# Shaping a helical minibinder against an AbiV family protein

A phenylalanine, flanked in sequence by a proline and a tryptophan, marked the binding site on the target, an AbiV family abortive infection protein from Mycobacteriaceae. The binder was a 67-residue miniprotein that met this site with two helices. All structures and binding outcomes described here were computed, not measured.

Target sequence: MTMRLSARDSRDYWRTLMANVVALIGDAHVLLDHGSPGRARSLLILAQEELARATVLYDAAVPAWEGRAKTVELPQRPHPTKPDRTLPHLTASKNHQEKIAVADIYGHNLKPFWGDYSDWVESETGPASRDSANIDREKQAGFYVDTKLTGGRFASPLDVAREPVVAELERVAGVAEMALIADHTRMQALGTAESDDSAQHLHMMVLAYAHPDLWTEA

Starting binder sequence: SKKEIRGLRRLIKKAEDIIAETRAKSDGDGAKAAVEALQNLIQTIKDIIKYVKRFMRKNGEDPDDDD

Computed backbone of the complex, before any changes:
Amino acid sequence: MTMRLSARDSRDYWRTLMANVVALIGDAHVLLDHGSPGRARSLLILAQEELARATVLYDAAVPAWEGRAKTVELPQRPHPTKPDRTLPHLTASKNHQEKIAVADIYGHNLKPFWGDYSDWVESETGPASRDSANIDREKQAGFYVDTKLTGGRFASPLDVAREPVVAELERVAGVAEMALIADHTRMQALGTAESDDSAQHLHMMVLAYAHPDLWTEA
Amino acid sequence: SKKEIRGLRRLIKKAEDIIAETRAKSDGDGAKAAVEALQNLIQTIKDIIKYVKRFMRKNGEDPDDDD
């Protein structure tokens, strides 16, 4: 069973998801600046999940945007708390290749530019078919002390090292940038890309996080 | 702002240098894919520069004034 959206609504949905990805990255950056890397890491997990949902939506929408279909068809799943409703199933896709295509095309082919993202696409921290209970636990680990001892200590978000989280923020921003580049390239080929000011604004914002040293003069 | 345009031009220059290095090392399918991806990035950044220039002109600034 699938959910149907118009081409226009799916475009707005995708832009809205991408705007939230950029906002989550920005919020994680604020938390890093205030010495809260554990909470920043949880926001970056949320940003990665939103980016994965945006990617699934994007791939489903391309036929409609390219004029090969009239509507966008999305997979569905039952609503978790309202049994008579459904939600788009934008995570845990069986079509793994479609989920990672943008990151694989740009991240792998652009190693000299962004570095190697191959482990991110297949990693435990990337867009994932991970067990949902493990995902919830990882998100909560940025906010709550774990009851399980590790090395004689309770795991605390206050003990999360900053430097790996800074690196992950830059990598998540890089994938978001790759998605925006791929979209712009497609829309230009379709003759519809001129001045989407909201997409250009999102790209400018993500550039600051993906390329922190390129804006520095001297 | 002009500082943003200069930063975007540095990003283009970085990508162009990598294209040149990639072509010097190889002409295989992987190198062609990397060059194409970098060219797509460059075109996207050029269009962002156009966006910044449109904004500057609306505010009475000359984005082509070199200072």
């Amino acid at each position: 069973m699938t959910m149907r959206l118009s081409a226009r609504d799916s475009r707005d949905y995708w832009r809205t998801l991408m705007a939230n990805v950029v906002a989550l990255i920005g919020d994680a950056h604020v938390l890093l600046d205030h010495g809260s890397p554990g909470r920043a890491r949880s926001l970056l997990i949320l940003a990665q999940e939103e980016l994965a949902r945006a990617t699934v939506l994007y791939d489903a929408a391309v036929p409609a945007w390219e004029g090969r279909a009239k509507t966008v068809e999305l997979p569905q799943r039952p609503h978790p708390t309202k049994p008579d409703r459904t939600l788009p199933h934008l995570t845990a896709s069986k079509n793994h290749q479609e989920k990672i295509a943008v990151a694989d095309i740009y991240g792998h082919n652009l190693k000299p530019f962004w570095g190697d993202y191959s482990d991110w696409v297949e990693s435990e921290t990337g867009p994932a078919s991970r067990d949902s209970a493990n995902i919830d636990r990882e998100k909560q680990a940025g906010f709550y002390v774990d009851t399980k001892l590790t090395g004689g200590r309770f795991a605390s978000p206050l003990d999360v090292a900053r430097e790996p989280v800074v690196a992950e923020l830059e990598r998540v921003a890089g994938v978001a940038e790759m998605a925006l580049i791929a979209d712009h390239t497609r829309m230009q080929a379709l003759g519809t890309a001129e001045s989407d000011d909201s997409a250009q604004h999102l790209h400018m914002m993500v550039l600051a996080y993906a390329h922190p040293d390129l804006w520095t003069e001297a | 702002s002009k500082k943003e345009i200069r930063g975007l031009r540095r990003l283009i220059k970085k990508a162009e240098d990598i294209i040149a290095e990639t072509r010097a090392k190889s002409d295989g399918d992987g190198a062609k894919a990397a060059v194409e991806a970098l060219q797509n990035l460059i075109q996207t950044i050029k269009d962002i520069i156009k966006y910044v220039k449109r904004f500057m002109r609306k505010n009475g600034e000359d984005p082509d004034d070199d200072d």

In the starting model, binder residues L11, K14 and I18 of helix 1, with L38 and L41 of helix 2, gathered around that phenylalanine, target F113. Helix 2 continued past target H184, H203 and M204 to a salt bridge between binder R54 and target D197. Each mutant carried one mutation in the binder and was compared with the parent sequence, meaning the best design at that point.

## 1. D47P

The D47P mutant was predicted to be less able to bind the target. In helix 2, D47 had rested against target H184 and hydrogen-bonded to both H184 and Q188. Proline only grazed target Q200, and the salt bridge from binder R54 to target D197 disappeared. Proline lacks a polar side chain and may also have distorted the helix.

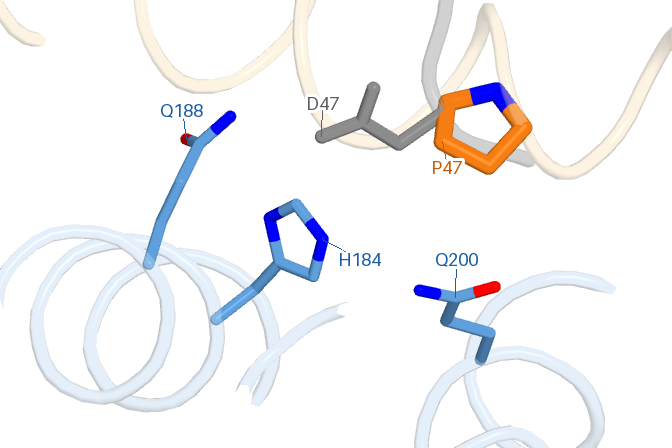
Close-up of D47P, with the old side chain in gray, the new one in orange, and target residues H184, Q188 and Q200 in blue. Only one of the repeated predictions is pictured each time, with dashes for its possible hydrogen bonds; the text follows the consensus of the predictions, so the two can differ.

## 2. L11P

Mutant L11P gave a predicted loss of affinity. The helix 1 leucine had nestled among target F113, H211 and L214, whereas the mutant could not be placed reliably on the target. Proline offers less nonpolar surface and lacks the amide hydrogen that a helix uses, so both packing and folding may have suffered.

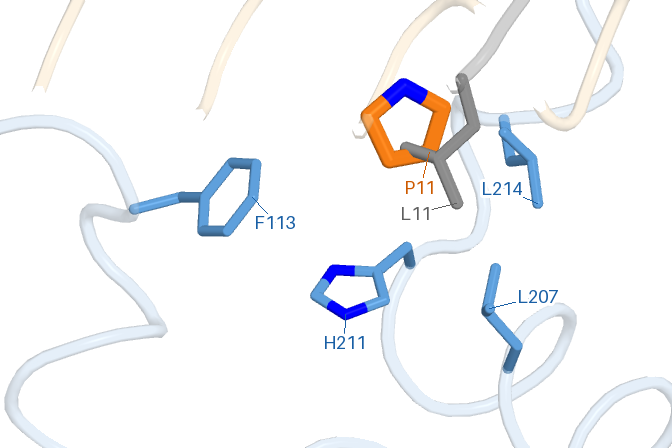
Close-up of L11P with target F113, L207, H211 and L214.

## 3. I48Y

With I48Y, modelled binding came out weaker than for the parent sequence. I48, in helix 2, had lain against target H203 and M204. No dependable bound arrangement emerged for the tyrosine mutant, so its contacts were unknown, although the long, rigid ring was plausibly too large for the space.

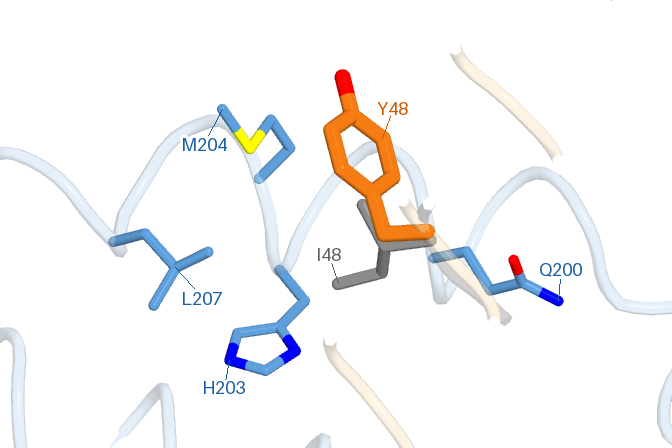
Close-up of I48Y with target Q200, H203, M204 and L207.

## 4. I45R

The I45R mutation was expected to leave the binder about as able to bind as before, and it was not kept. In helix 2, isoleucine had touched target L207, while arginine formed a salt bridge with target E177 and a hydrogen bond to H211.

The binder also shifted. Its K3 gained packing and a backbone hydrogen bond at target W215, and its K14 paired with target D213, but binder L11, K14 and I18 all came away from target F113. The new contacts apparently did no more than offset the lost packing.

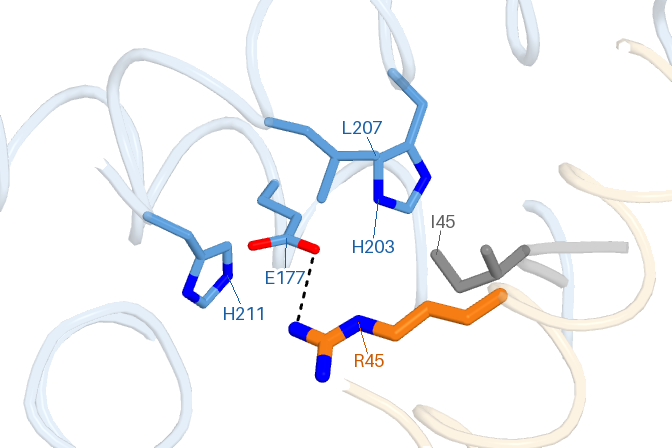
Close-up of I45R with target E177, H203, L207 and H211.

## 5. G7A

Mutant G7A roughly matched the parent sequence in predicted affinity. Glycine in helix 1 had only brushed target L214 and W215, and the added methyl group settled against W215. Alanine generally suits a helix better than glycine, but so small a change evidently counted for little, and G7 stayed.

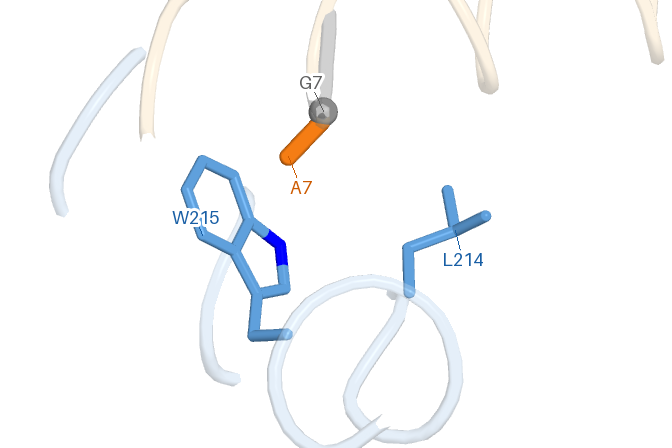
Close-up of G7A with target L214 and W215.

## 6. L11H

With L11H, computed binding was weaker than for the parent sequence. Histidine kept the leucine's contacts with target H211 and L214 but exchanged F113 for W114. Elsewhere, binder I18 left target P112 and binder A37 left target Y106. Together with L11P, this suggested that the position needed a nonpolar, helix-compatible side chain able to reach F113.

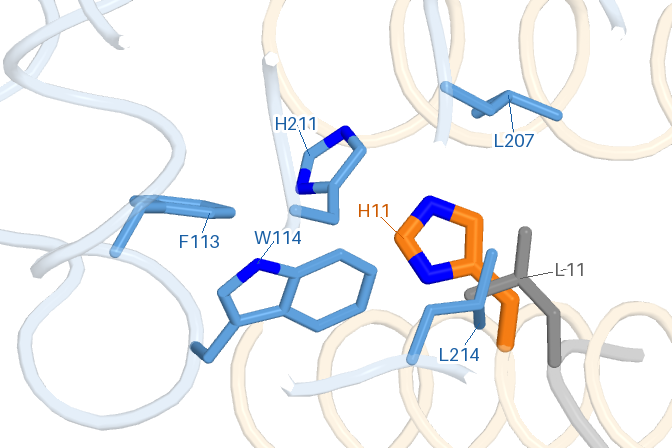
Close-up of L11H with target F113, W114, H211 and L214.

## 7. D47L

The D47L mutant was predicted to be far less able to bind the target, and its model settled on no trustworthy position for the binder. Leucine resembles aspartate in branching but cannot accept hydrogen bonds from target H184 and Q188. Presenting hydrocarbon to those polar groups was a likely cause of the large loss.

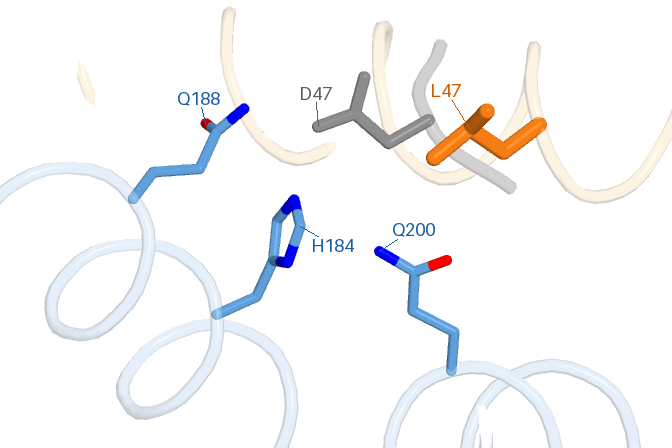
Close-up of D47L with target H184, Q188 and Q200.

## 8. D47Y

Mutant D47Y showed a drop in predicted affinity. Tyrosine leaned on target E194 and Q200, abandoning the aspartate's hydrogen bonds to H184 and Q188. Its hydroxyl can form such bonds, but at the far end of a ring it probably lay out of register with those partners.

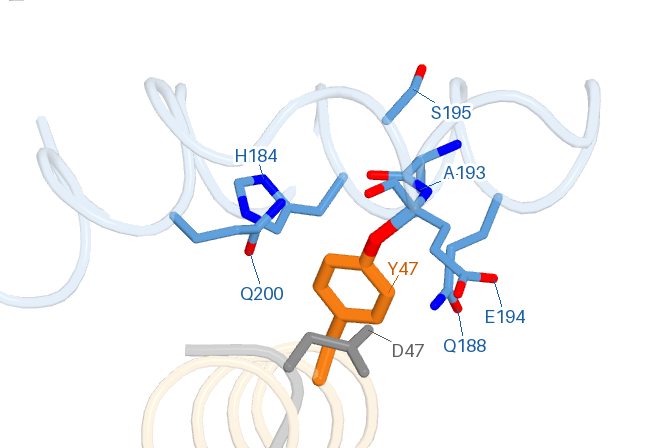
Close-up of D47Y with target H184, Q188, E194 and Q200.

## 9. K14W

With K14W, predicted binding fell below that of the parent sequence. The helix 1 lysine had lain along target F113, whereas tryptophan met target L110, P112 and L214. Binder I18, A34 and A37 lost their respective contacts with target P112, N109 and Y106. The bulky ring seemed to make its own contacts at the expense of the surrounding fit.

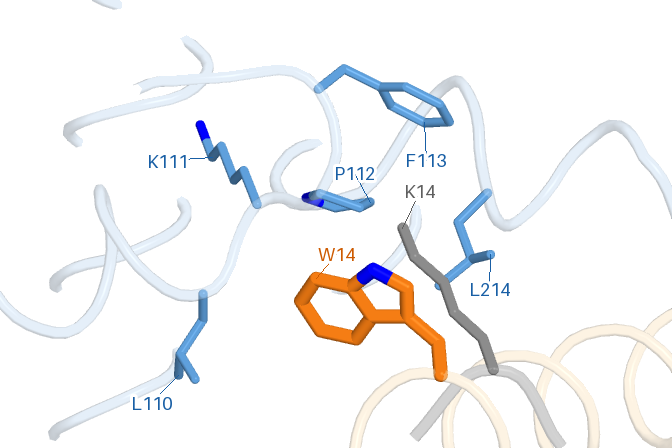
Close-up of K14W with target L110, P112, F113 and L214.

## 10. D47E

The D47E mutation was expected to leave the binder less able to bind. Glutamate preserved the charge but only skimmed target H184, Q188 and Q200, without the aspartate's hydrogen bonds. Since one extra methylene was enough to do harm, the position appeared to depend on exactly where the carboxylate sat.

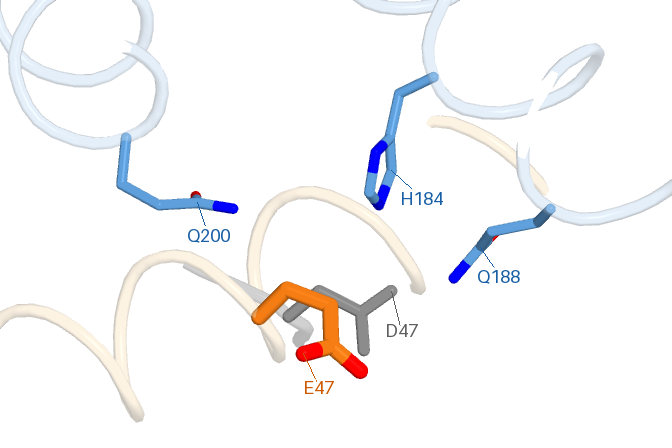
Close-up of D47E with target H184, Q188 and Q200.

## 11. A15F

Mutant A15F brought a large loss of predicted affinity. A15, in helix 1, had been in marginal contact with target F113, and the phenylalanine mutant yielded no reliable complex. Crowding beside the target's ring was a reasonable inference, although no modelled contacts could confirm it.

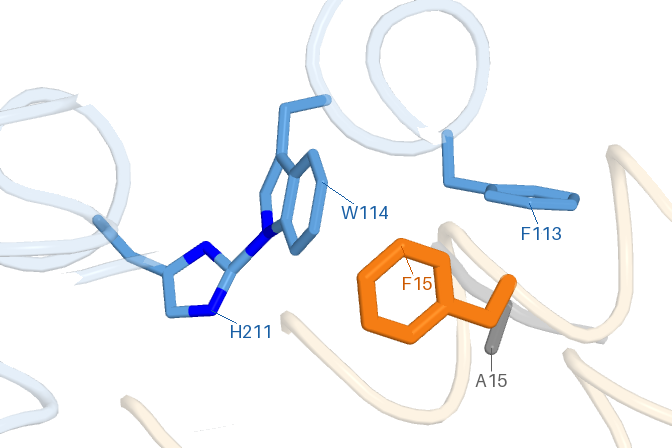
Close-up of A15F with target F113, W114 and H211.

## 12. N40Q

With N40Q, modelled binding came out about equal to that of the parent sequence. The longer amide in helix 2 stayed against target T185 but gave up the hydrogen bond to target Y106, which therefore seemed to contribute little. The starting design remained the parent sequence.

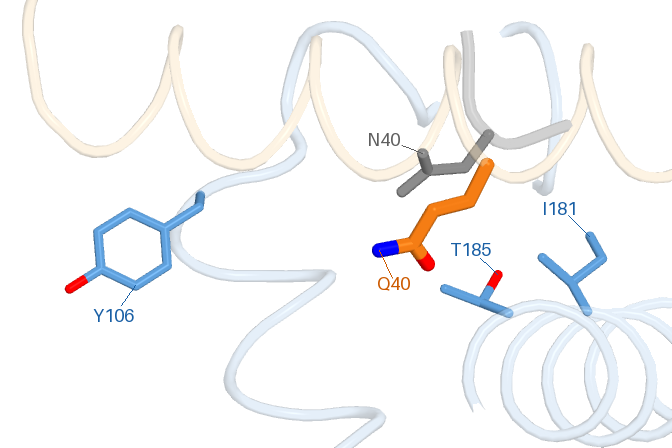
Close-up of N40Q with target Y106, I181 and T185.

## 13. F55Q

The F55Q mutant was predicted to be better able to bind the target, and it became the parent sequence. F55, late in helix 2, had made no lasting contact with the target, and glutamine only just reached target D197. The contacts did not explain the gain, though a polar side chain may have suited this peripheral position better.

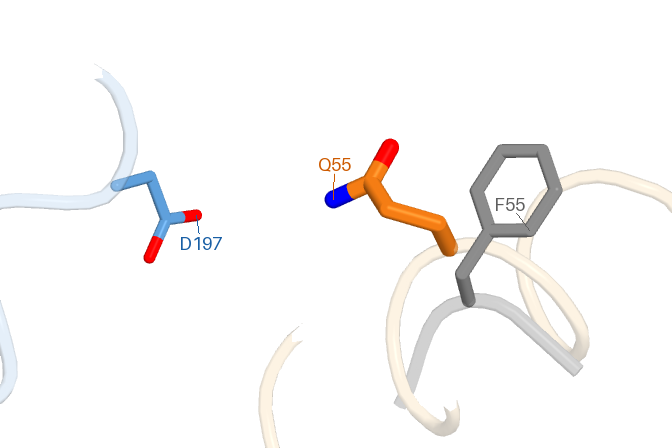
Close-up of F55Q with target D197.

## 14. L41A

Mutant L41A gave a predicted gain in affinity, and the mutation was carried forward with F55Q. The helix 2 leucine had pressed against target F113, W114 and I181, whereas alanine scarcely met I181. A hydrogen bond that binder Y51 made to target H201 in the parent sequence was also lost. These losses could not account for an improvement, but the smaller side chain perhaps relieved crowding.

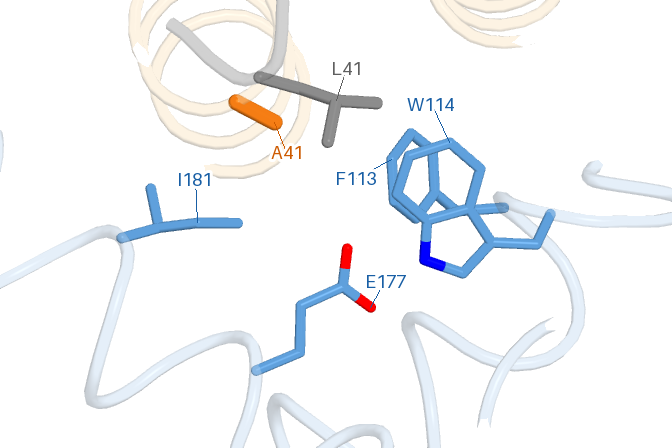
Close-up of L41A with target F113, W114, E177 and I181.

## 15. I18M

With I18M, computed binding was about level with that of the parent sequence, and isoleucine was retained. In helix 1, I18 had rested on target F113, while methionine made only glancing contact with target W114 and G115. The contacts left it unclear why the looser packing carried no evident cost.

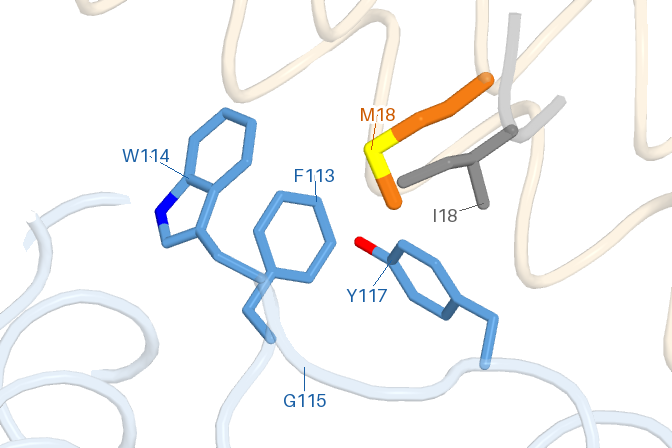
Close-up of I18M with target F113, W114, G115 and Y117.

## 16. I45Y

The I45Y mutation was predicted to leave the binder better able to bind, and it joined F55Q and L41A. In this parent sequence, I45 had no persistent target contact. Tyrosine reached from helix 2 to pack against target F113, E177 and H203, and it hydrogen-bonded to E177 and H211.

Binder A34 and I48 gained contacts with target L110 and Q200, respectively. Binder L8 left target M204, and hydrogen bonds were lost from binder K3 to the target W215 backbone and from binder R54 to target Q200. Arginine had found the same polar partners, so tyrosine's advantage may have lain in also engaging F113. However, only tyrosine was tested alongside A41, one helical turn away, which may have made room for it.

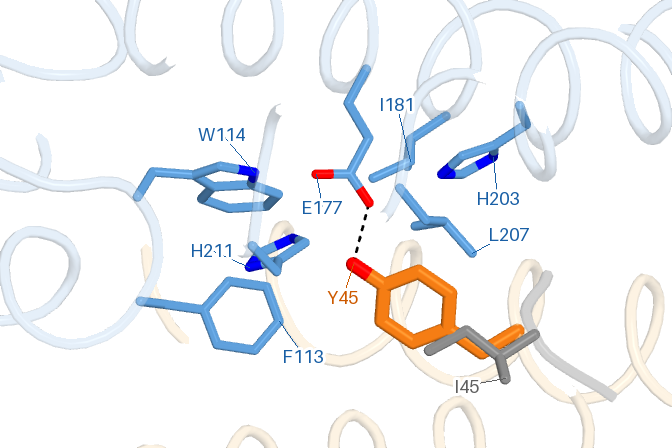
Close-up of I45Y with target F113, E177, H203 and H211.

## 17. E4W

Mutant E4W left predicted affinity essentially unchanged and was not adopted. Near the start of helix 1, glutamate had lain against target M204 and W215. Tryptophan kept these contacts and added L207, but binder Y45 and I48 lost their packing against target H203 and Q200, respectively. The gain and the losses may have cancelled.

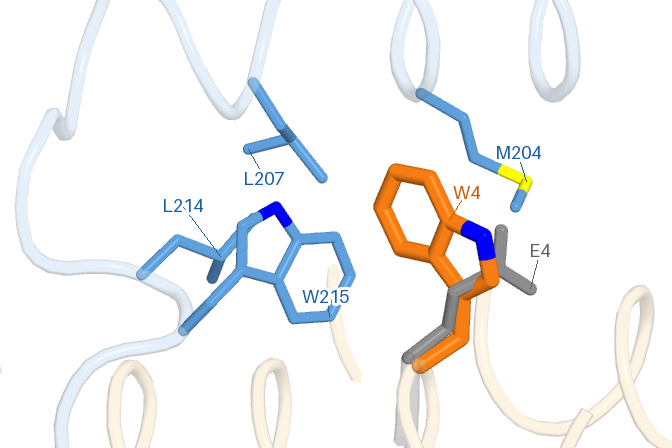
Close-up of E4W with target M204, L207, L214 and W215.

## 18. E4I

With E4I, modelled binding again came out about equal to that of the parent sequence, and E4 stayed. Isoleucine touched target M204 and W215 more lightly than glutamate had, while binder Y45 lost its packing with target H203 and its hydrogen bond to H211. Acidic, aromatic and aliphatic residues thus fared alike, suggesting a tolerant position.

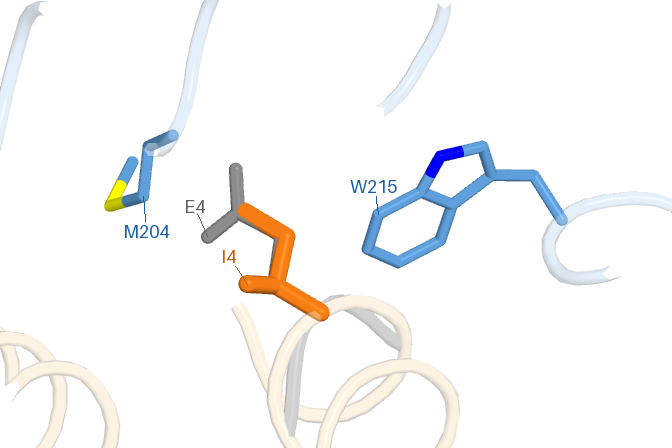
Close-up of E4I with target M204 and W215.

## The final design

The best design combined L41A, I45Y and F55Q. It was predicted to bind far better than the starting design, and its interface was modelled with confidence.

Final binder sequence: SKKEIRGLRRLIKKAEDIIAETRAKSDGDGAKAAVEALQNAIQTYKDIIKYVKRQMRKNGEDPDDDD

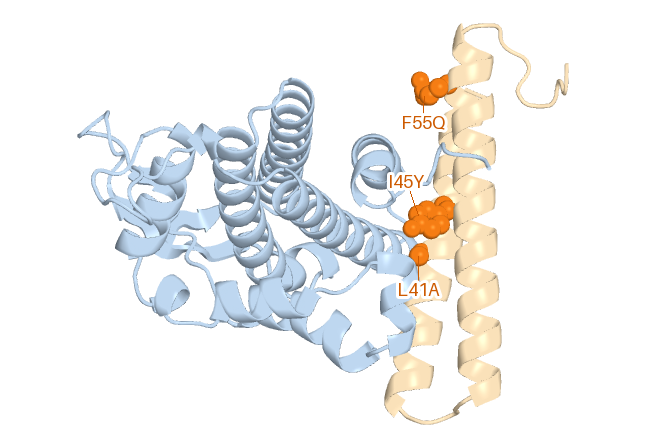
The whole final complex, with the target in pale blue, the binder in pale orange, and the side chains from L41A, I45Y and F55Q as orange spheres.

## What this target wanted from a binder

The predictions favored close nonpolar packing around target F113, supplied in the final model by binder L11, K14, A15, I18, L38 and Y45. Leucine was preferred at position 11 and lysine at 14. Alanine did better than the larger residues tried at 15 and at 41, where it finally rested against target W114. Further along helix 2, binder T44, I48 and Y51 covered the surface around target H203 and M204.

The favored polar groups were precisely placed: tyrosine at binder position 45 to reach target E177 and H211, and aspartate at 47 to meet target H184 and Q188. Glutamine was preferred to phenylalanine at position 55, while positions 4, 7, 18 and 40 tolerated the mutations tried without benefit.

The predictions argued against proline at the helical positions tested, against histidine at 11, against every replacement tried for D47, and against large aromatic rings at 14, 15 and 48. Added bulk helped only at position 45, where the side chain found both a surface to lie against and partners for its polar tip.